The target is a dodecin domain-containing protein from Halobacteria.

Target sequence: MTVHKEVTITATSPESWEEAALSAVERTESSVEHIQWAVVQDQSIQLGSPEEPQFRTKVKIGFEVEE

Starting minibinder: MSKEDIRKAFEVGARVGRRVRRNGSISVEDIIEEIRRAFGEVPALEEAARRNSSEIPKENPHAAARAVIEILMEALQEEARRAQ

Computed backbone of the complex, before any changes:
């Protein structure tokens, strides 16, 4: 029986949701291995900070764990 | 699959989105070009893009990027299973 963990990373970009998605992936810890899925979970607009609205993308990454 | 594989798939998505914004649309041949830039020669990924081409909204940058990412993630998962 296989156990999985999921991590969720959110990033913003002034340019687009797909640029924000890439940023979120780049911020994922490099030590995460045996990734089984990565999905764009949510796309939204972040208001209030920084001064201009930004594209906000949440990426969920699932990977196998061995314990 | 590795974080690097995932980063490349998302990079292809971002590049596809940029091309749609710049040009108004993108062809499947241009999508394959971006795949090759990121991954090199991986026939399974190119085949997946061609097979699913009709499901890619080629005039919408956000939707095209997301569809391409999803296609690549499924293809990479399948390749990882077959390699096991």
């Amino acid at each position: 029986m296989t156990v999985h963990k999921e991590v969720t990373i959110t990033a913003t970009s002034p340019e687009s949701w797909e640029e924000a998605a890439l940023s979120a992936v780049e911020r994922t810890e490099s030590s995460v291995e045996h990734i089984q899925w990565a999905v764009v979970q949510d796309q939204s607009i972040q208001l209030g900070s920084p001064e201009e609205p930004q594209f906000r993308t949440k990426v969920k990454i699932g990977f196998e764990v061995e314990e | 699959m590795s974080k690097e594989d995932i980063r490349k798939a998302f990079e292809v998505g971002a590049r596809v989105g940029r091309r749609v914004r710049r040009n108004g649309s993108i062809s499947v041949e241009d999508i394959i070009e971006e795949i090759r830039r990121a991954f090199g020669e991986v026939p399974a990924l190119e085949e997946a893009a061609r097979r699913n081409s009709s499901e890619i909204p080629k005039e919408n940058p956000h939707a095209a990027a997301r569809a391409v990412i999803e296609i690549l993630m499924e293809a990479l998962q399948e390749e990882a299973r077959r390699a096991q």

Every structure and outcome you will meet here comes from prediction, and none from measurement.

## Design 1: R18->L and Q77->M

We begin with two substitutions in the binder, R18->L and Q77->M, and predicted affinity falls sharply. In the starting design, R18 on helix 1 forms a salt bridge with target E19, and Q77 on helix 4 hydrogen-bonds to the backbone of target Q36. Neither nonpolar replacement can do the same job, and the model finds no convincing way to dock the variant. We cannot tell which loss matters more. Our template, the best design so far, remains the starting sequence.

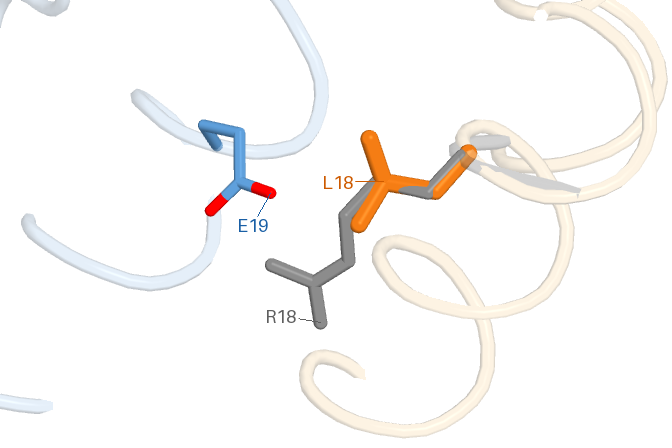
R18->L near target E19, with the variant laid onto the template's pose, the old side chain in gray, the new one in orange and the target residue in blue. Each close-up shows one of several predicted models, with close polar atoms joined by dashes; the text counts only contacts that most of the models share.

## Design 2: A63->L

Next comes A63->L on helix 4, and predicted binding is improved. Neither alanine nor leucine keeps a lasting contact with the target, so the interface offers no explanation. Leucine may help the binder's own helices pack together, but that is a guess. L63 goes into the template.

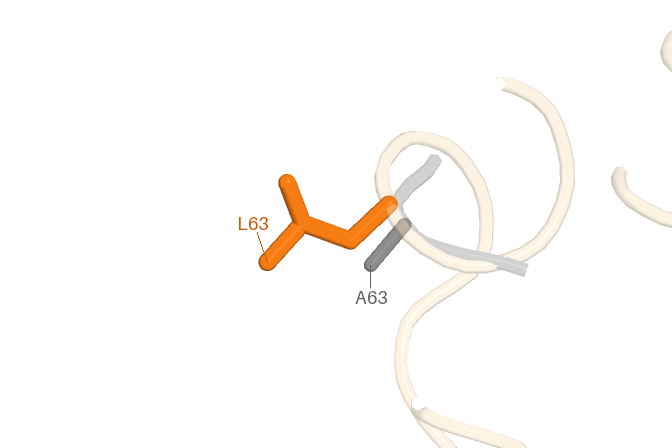
A63->L, with no target residue close enough to be drawn.

## Design 3: A14->V

A14->V, on helix 1, is strongly disfavored by the calculation. The alanine rests against target E18, while the valine also reaches target E19 and L22. Elsewhere, binder I6 loses its contact with target A38. Perhaps the branched side chain nudges the helix, gaining local packing at the expense of the fit further along. We keep alanine.

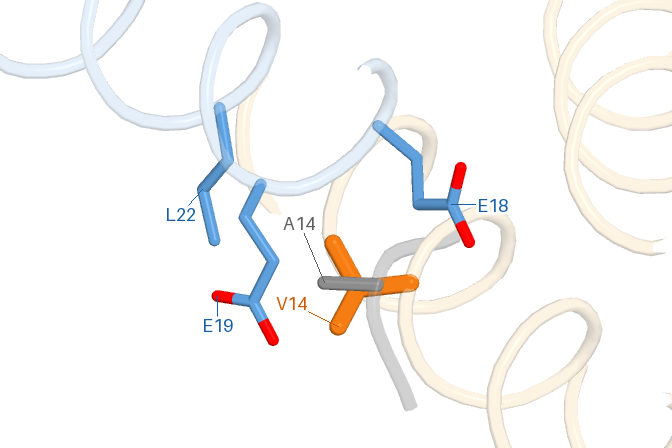
A14->V beside target E18, E19 and L22.

## Design 4: M73->Q

With M73->Q on helix 4, the modelled interaction gets stronger. Methionine lies against A38, in a strand of the target, whereas glutamine hydrogen-bonds to that residue's backbone. An amide is a natural partner for exposed backbone groups on a strand, which may explain the gain.

Other contacts shift too. Binder I6 picks up target Q36 and W37, and binder R7 meets target E29. Meanwhile, binder M1 gives up its backbone hydrogen bond with target I35, and binder K3 lets go of target E26. We carry Q73 forward alongside L63.

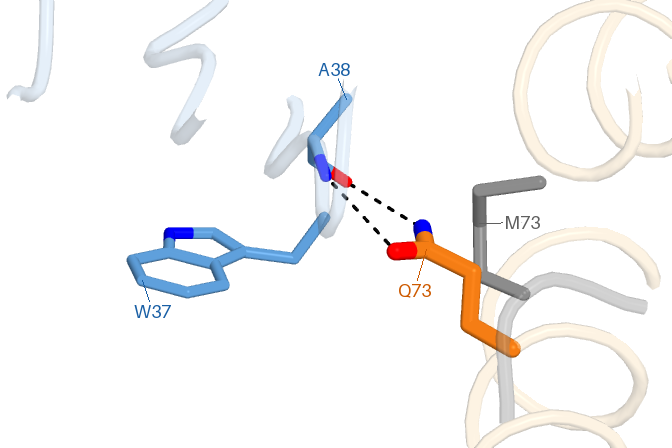
M73->Q with target W37 and A38.

## Design 5: A14->V with Q73 present

Now A14->V is made on the updated template, and predicted binding is essentially unchanged. Valine again extends the contact from target E18 to E19 and L22, but this time nothing is lost elsewhere. The only sequence difference from design 3 is Q73, so the cost of a substitution can depend on a residue in another helix. The template stays as it is.

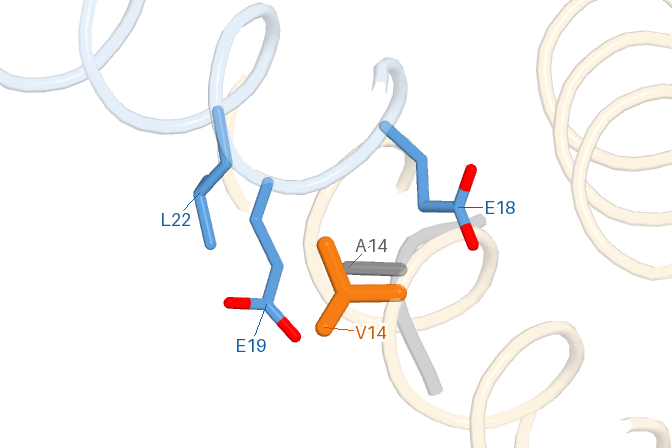
A14->V and the neighboring target residues E18, E19 and L22.

## Design 6: M1->I and P61->A

Pairing M1->I with P61->A gives a design that is far less likely to bind, by the model. In the template, M1 at the binder's tip only grazes target H34 and Q36, and P61 on helix 4 just brushes target E18. Such light contacts do not explain why the variant cannot be placed reliably. Proline may help define the start of its helix, but we cannot separate the two substitutions, and both are dropped.

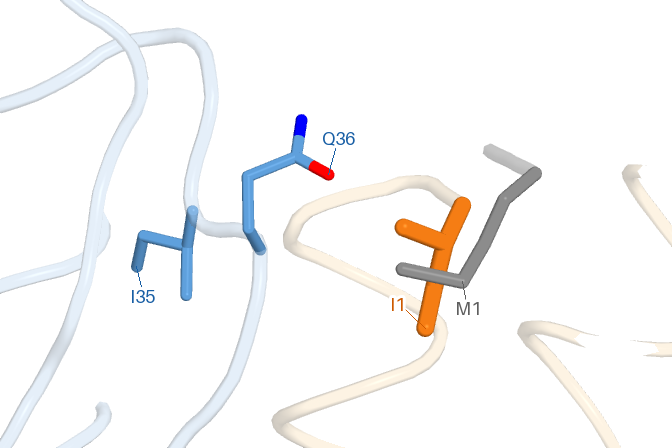
M1->I near target I35 and Q36.

## Design 7: A14->V and H62->S

Here A14->V comes together with H62->S, and predicted affinity rises. Valine once more spans target E18, E19 and L22. On helix 4, the binder trades the packing of histidine against target W17 for a hydrogen bond from serine to target E18.

Recall that valine alone makes no real difference on this same template. That points to serine as the source of the gain, at least when valine is present, plausibly because a small hydroxyl side chain fits well beside the carboxylate. Both substitutions join the template.

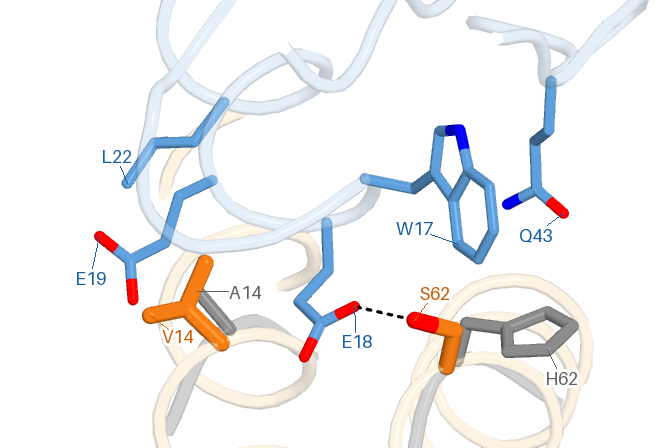
A14->V and H62->S with target W17, E18, E19, L22 and Q43.

## Design 8: S53->E

On helix 3, S53->E leaves the modelled interaction about as strong as before. Neither side chain engages the target in any consistent way, so the added negative charge presumably has little to act on. We stay with serine.

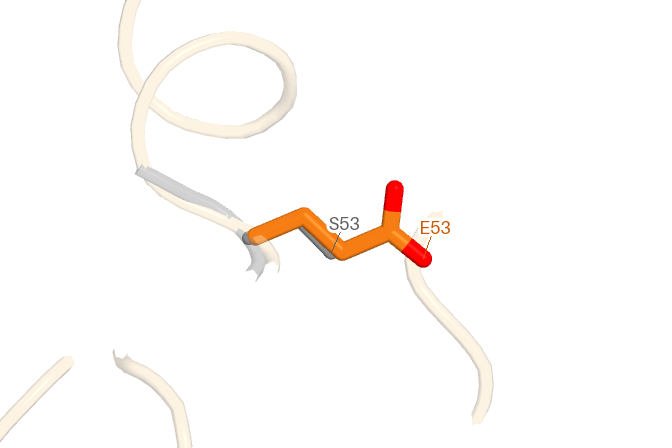
S53->E, with no target residue near enough to show.

## Design 9: F10->L and R66->I

When F10->L and R66->I are made together, predicted binding is greatly reduced. F10 on helix 1 covers a hydrophobic patch formed by A21, L22 and V25 of the target's helix and A38 and V40 of its strand. R66 on helix 4 leans on target V40 and hydrogen-bonds to its backbone.

The variant has no dependable bound arrangement to inspect. Leucine may underfill the patch, and an isoleucine side chain cannot make the hydrogen bond, so either could contribute. Neither is kept.

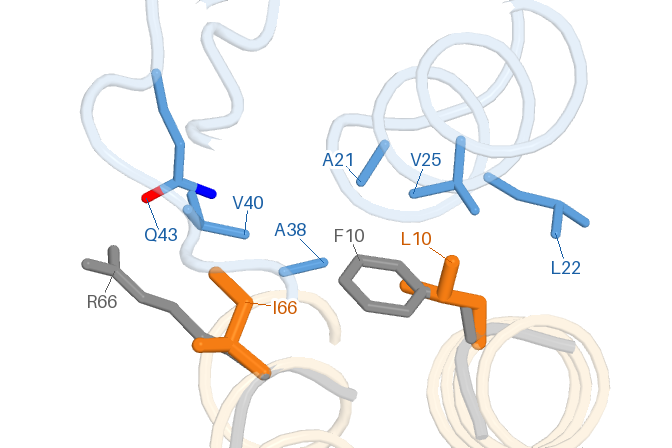
F10->L and R66->I with target A21, L22, V25, A38, V40 and Q43.

## Design 10: Q73->M

Q73->M restores the starting residue, and the modelled interaction gets weaker. The hydrogen bond to the backbone of target A38 disappears, and methionine settles against target W37. Binder F10 gains a contact with target V59, while binder I6 loses target Q36. This agrees with design 4 and suggests that a hydrogen bond to this strand is worth more than nonpolar packing. Glutamine stays.

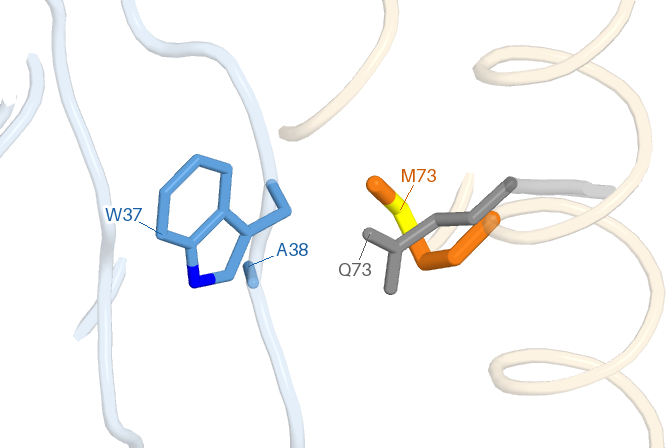
Q73->M beside target W37 and A38.

## Design 11: E55->K and K58->L

The pair E55->K, on helix 3, and K58->L, in the following loop, is neither favored nor disfavored by the calculation. One reverses a charge and the other removes one, yet neither position holds on to the target before or after. As with position 53, they seem to lie outside the binding face, and the template does not change.

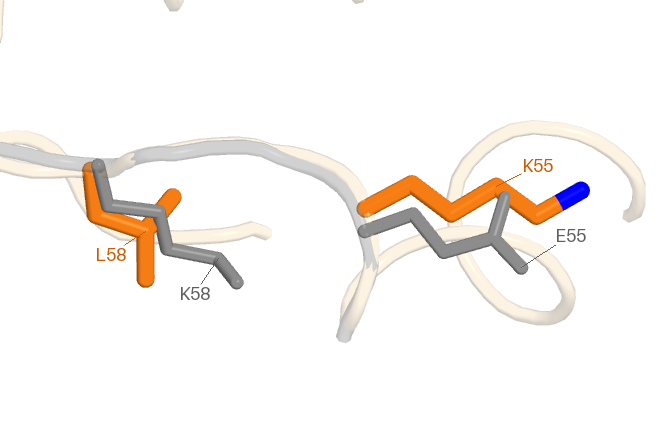
E55->K and K58->L, with no target residue within drawing range.

## Design 12: A65->V

With A65->V on helix 4, predicted affinity falls steeply. The alanine's methyl group sits against target E18, and with valine there the model no longer settles on a complex. There may simply be no room for a larger side chain, and valine is also less comfortable in a helix. We retain A65.

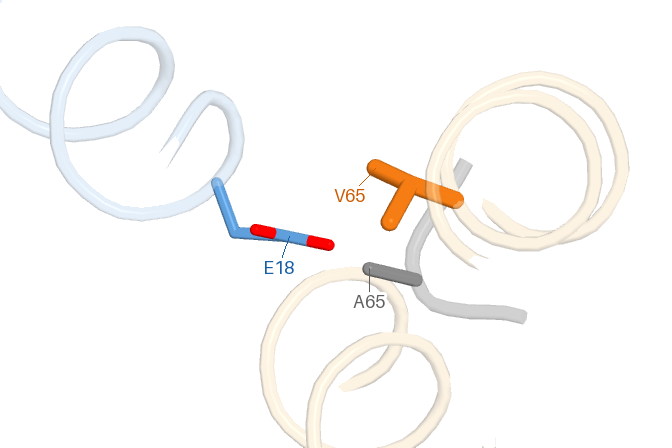
A65->V next to target E18.

## Design 13: S62->Y

S62->Y, also on helix 4, makes the design much less likely to bind, by the model. Serine's hydrogen bond to target E18 is given up, and the variant's placement is too uncertain to assign new contacts. Tyrosine has a hydroxyl too, but carries it at the far end of a rigid ring. Since histidine is accommodated in earlier designs, the trouble may be tyrosine's greater length more than the ring itself. Serine remains.

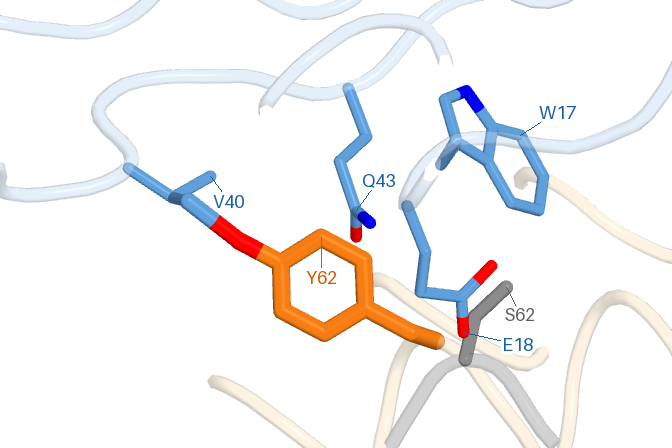
S62->Y among target W17, E18, V40 and Q43.

## Design 14: E59->N and Q73->M

Combining E59->N with Q73->M, we find that predicted binding is reduced. Position 59, in a binder loop, has no regular partner on the target with either residue. At 73, the hydrogen bond to the backbone of target A38 gives way to simple packing.

Binder M1 and K3 regain their starting contacts with target I35 and E26, respectively. Binder I6 leaves target Q36, and binder R7 loses its packing and salt bridge with target E29. Given design 10, methionine is probably enough to account for the decline. We take neither substitution.

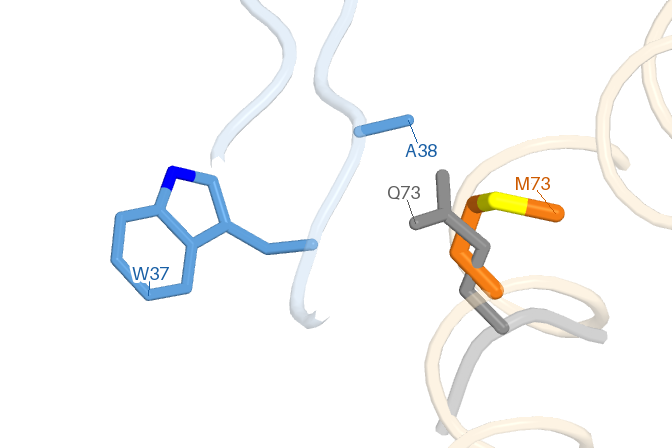
Q73->M shown against target W37 and A38.

## Design 15: G17->K and R18->N

Two neighbors on helix 1 change, G17->K and R18->N, and the modelled interaction gets much weaker. In the template, glycine only skims target E18, while arginine forms the salt bridge with target E19.

You might expect lysine to suit these acidic residues, but no credible complex emerges. It may be crowded where glycine fitted, and asparagine is too short and uncharged to replace arginine. As in design 1, the loss of R18 is not tested alone. Both substitutions are set aside.

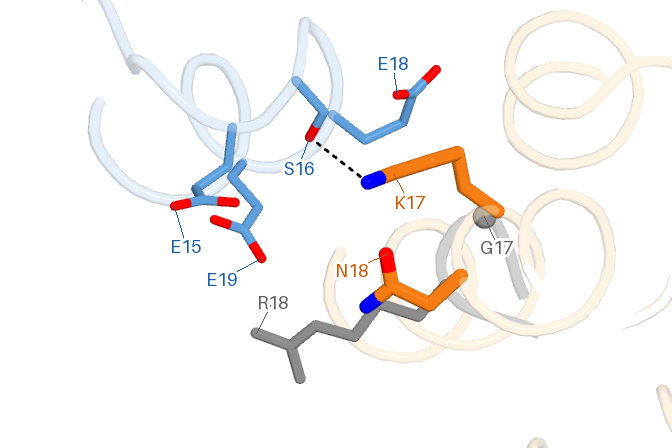
G17->K and R18->N near target E15, S16, E18 and E19.

## Design 16: R7->Y

R7->Y on helix 1 is heavily disfavored by the calculation. Arginine lies along target E26 and E29 and forms a salt bridge with the latter. Tyrosine instead contacts target L22 and E26, making a hydrogen bond to E26.

Further away, binder F10 gains target V59 and binder Q77 bonds to the backbone of target Q36, which binder I6 no longer touches. Binder E11 parts from target L22 and from the like charge of target E26. Several of these changes look helpful, but apparently they do not make up for the salt bridge. We keep arginine.

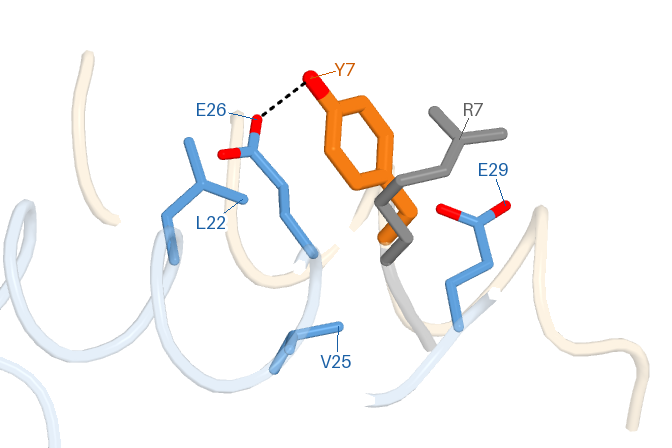
R7->Y with target L22, V25, E26 and E29.

## Design 17: R66->V

After R66->V on helix 4, predicted affinity holds about steady. Valine still touches target V40 but makes no hydrogen bond to its backbone, so that bond seems dispensable. This casts suspicion on F10->L in design 9, although the replacement at 66 there is isoleucine and the comparison is imperfect. With no gain, the template keeps R66.

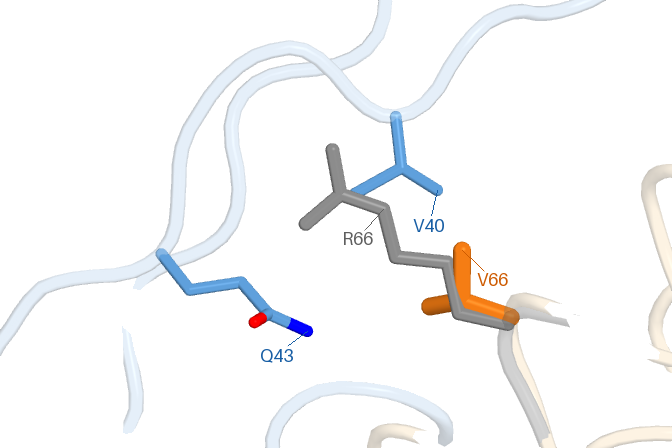
R66->V beside target V40 and Q43.

## Design 18: A65->R

For A65->R, predicted binding is drastically reduced. Alanine's neighbor is target E18, so a positive charge might look attractive, yet the model cannot place the variant with any certainty. Valine and arginine differ greatly in chemistry and both fare badly here, which suggests that size is the limit. Alanine stays.

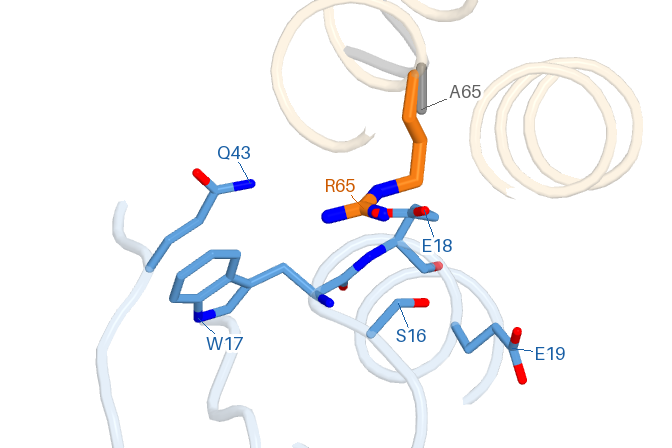
A65->R, with the variant laid onto the template's pose, near target S16, W17, E18, E19 and Q43.

## Design 19: R7->F

With R7->F, the modelled interaction gets far weaker. Phenylalanine rests on target L22 and E26, and the salt bridge to target E29 is gone. Binder E11 is no longer close to the like charge of target E26, but any relief seems insufficient. Both aromatic replacements abandon target E29, so the likely requirement is a long, positively charged side chain. R7 is retained.

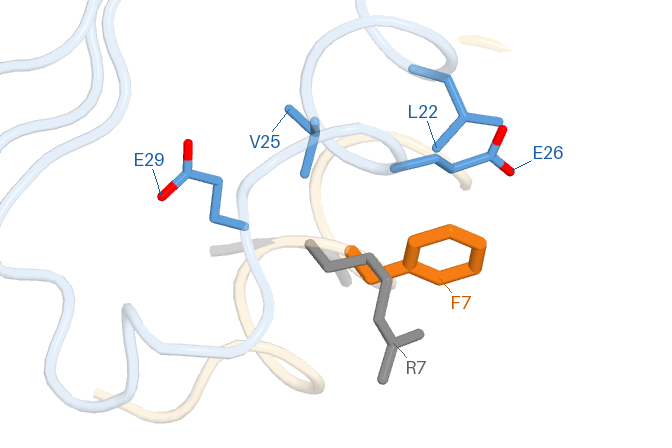
R7->F with target L22, V25, E26 and E29.

## What this target wants

The best design overall is design 7, which carries A14->V, H62->S, A63->L and M73->Q. Its predicted binding is greatly improved over the start, and its interface is modelled with confidence.

Final sequence: MSKEDIRKAFEVGVRVGRRVRRNGSISVEDIIEEIRRAFGEVPALEEAARRNSSEIPKENPSLAARAVIEILQEALQEEARRAQ

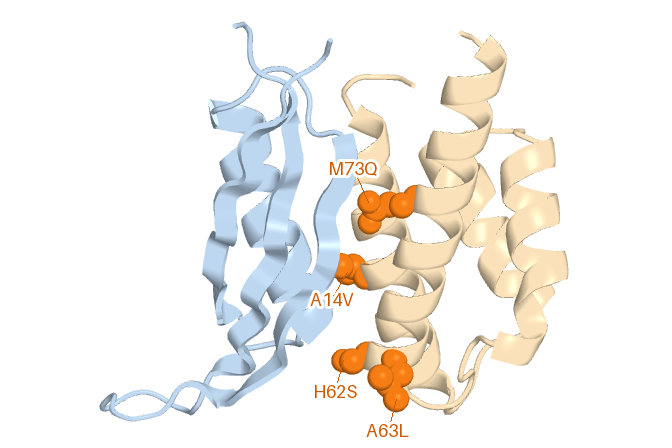
The whole final complex, with the target in pale blue, the binder in pale orange and the side chains that differ from the start as orange spheres.

The predictions favor a hydrophobic center with positive charges around it. On binder helix 1, F10 covers the patch between the target's helix and strand, and I6 lies against target I35, Q36 and W37. A large aromatic at 10 looks worth keeping, though the evidence is indirect. Binder K3, R7, R18 and R21 pair with target E33, E29, E19 and E18, respectively. The case for R7 is the clearest, since R18 changes only in pairs and the other two are untested.

On helix 4, the predictions favor well-placed hydrogen bonds: glutamine at 73 for the backbone of target A38, and serine at 62 for target E18. Leucine at 63 helps without a lasting target contact. Position 66 accepts arginine or valine against target V40, and valine at 14 is tolerated once Q73 is present. The charge changes at binder 53, 55 and 58 make little difference.

To preserve predicted binding, avoid enlarging binder A65, putting tyrosine at 62, returning to methionine at 73, or trading the salt bridge of R7 for aromatic packing.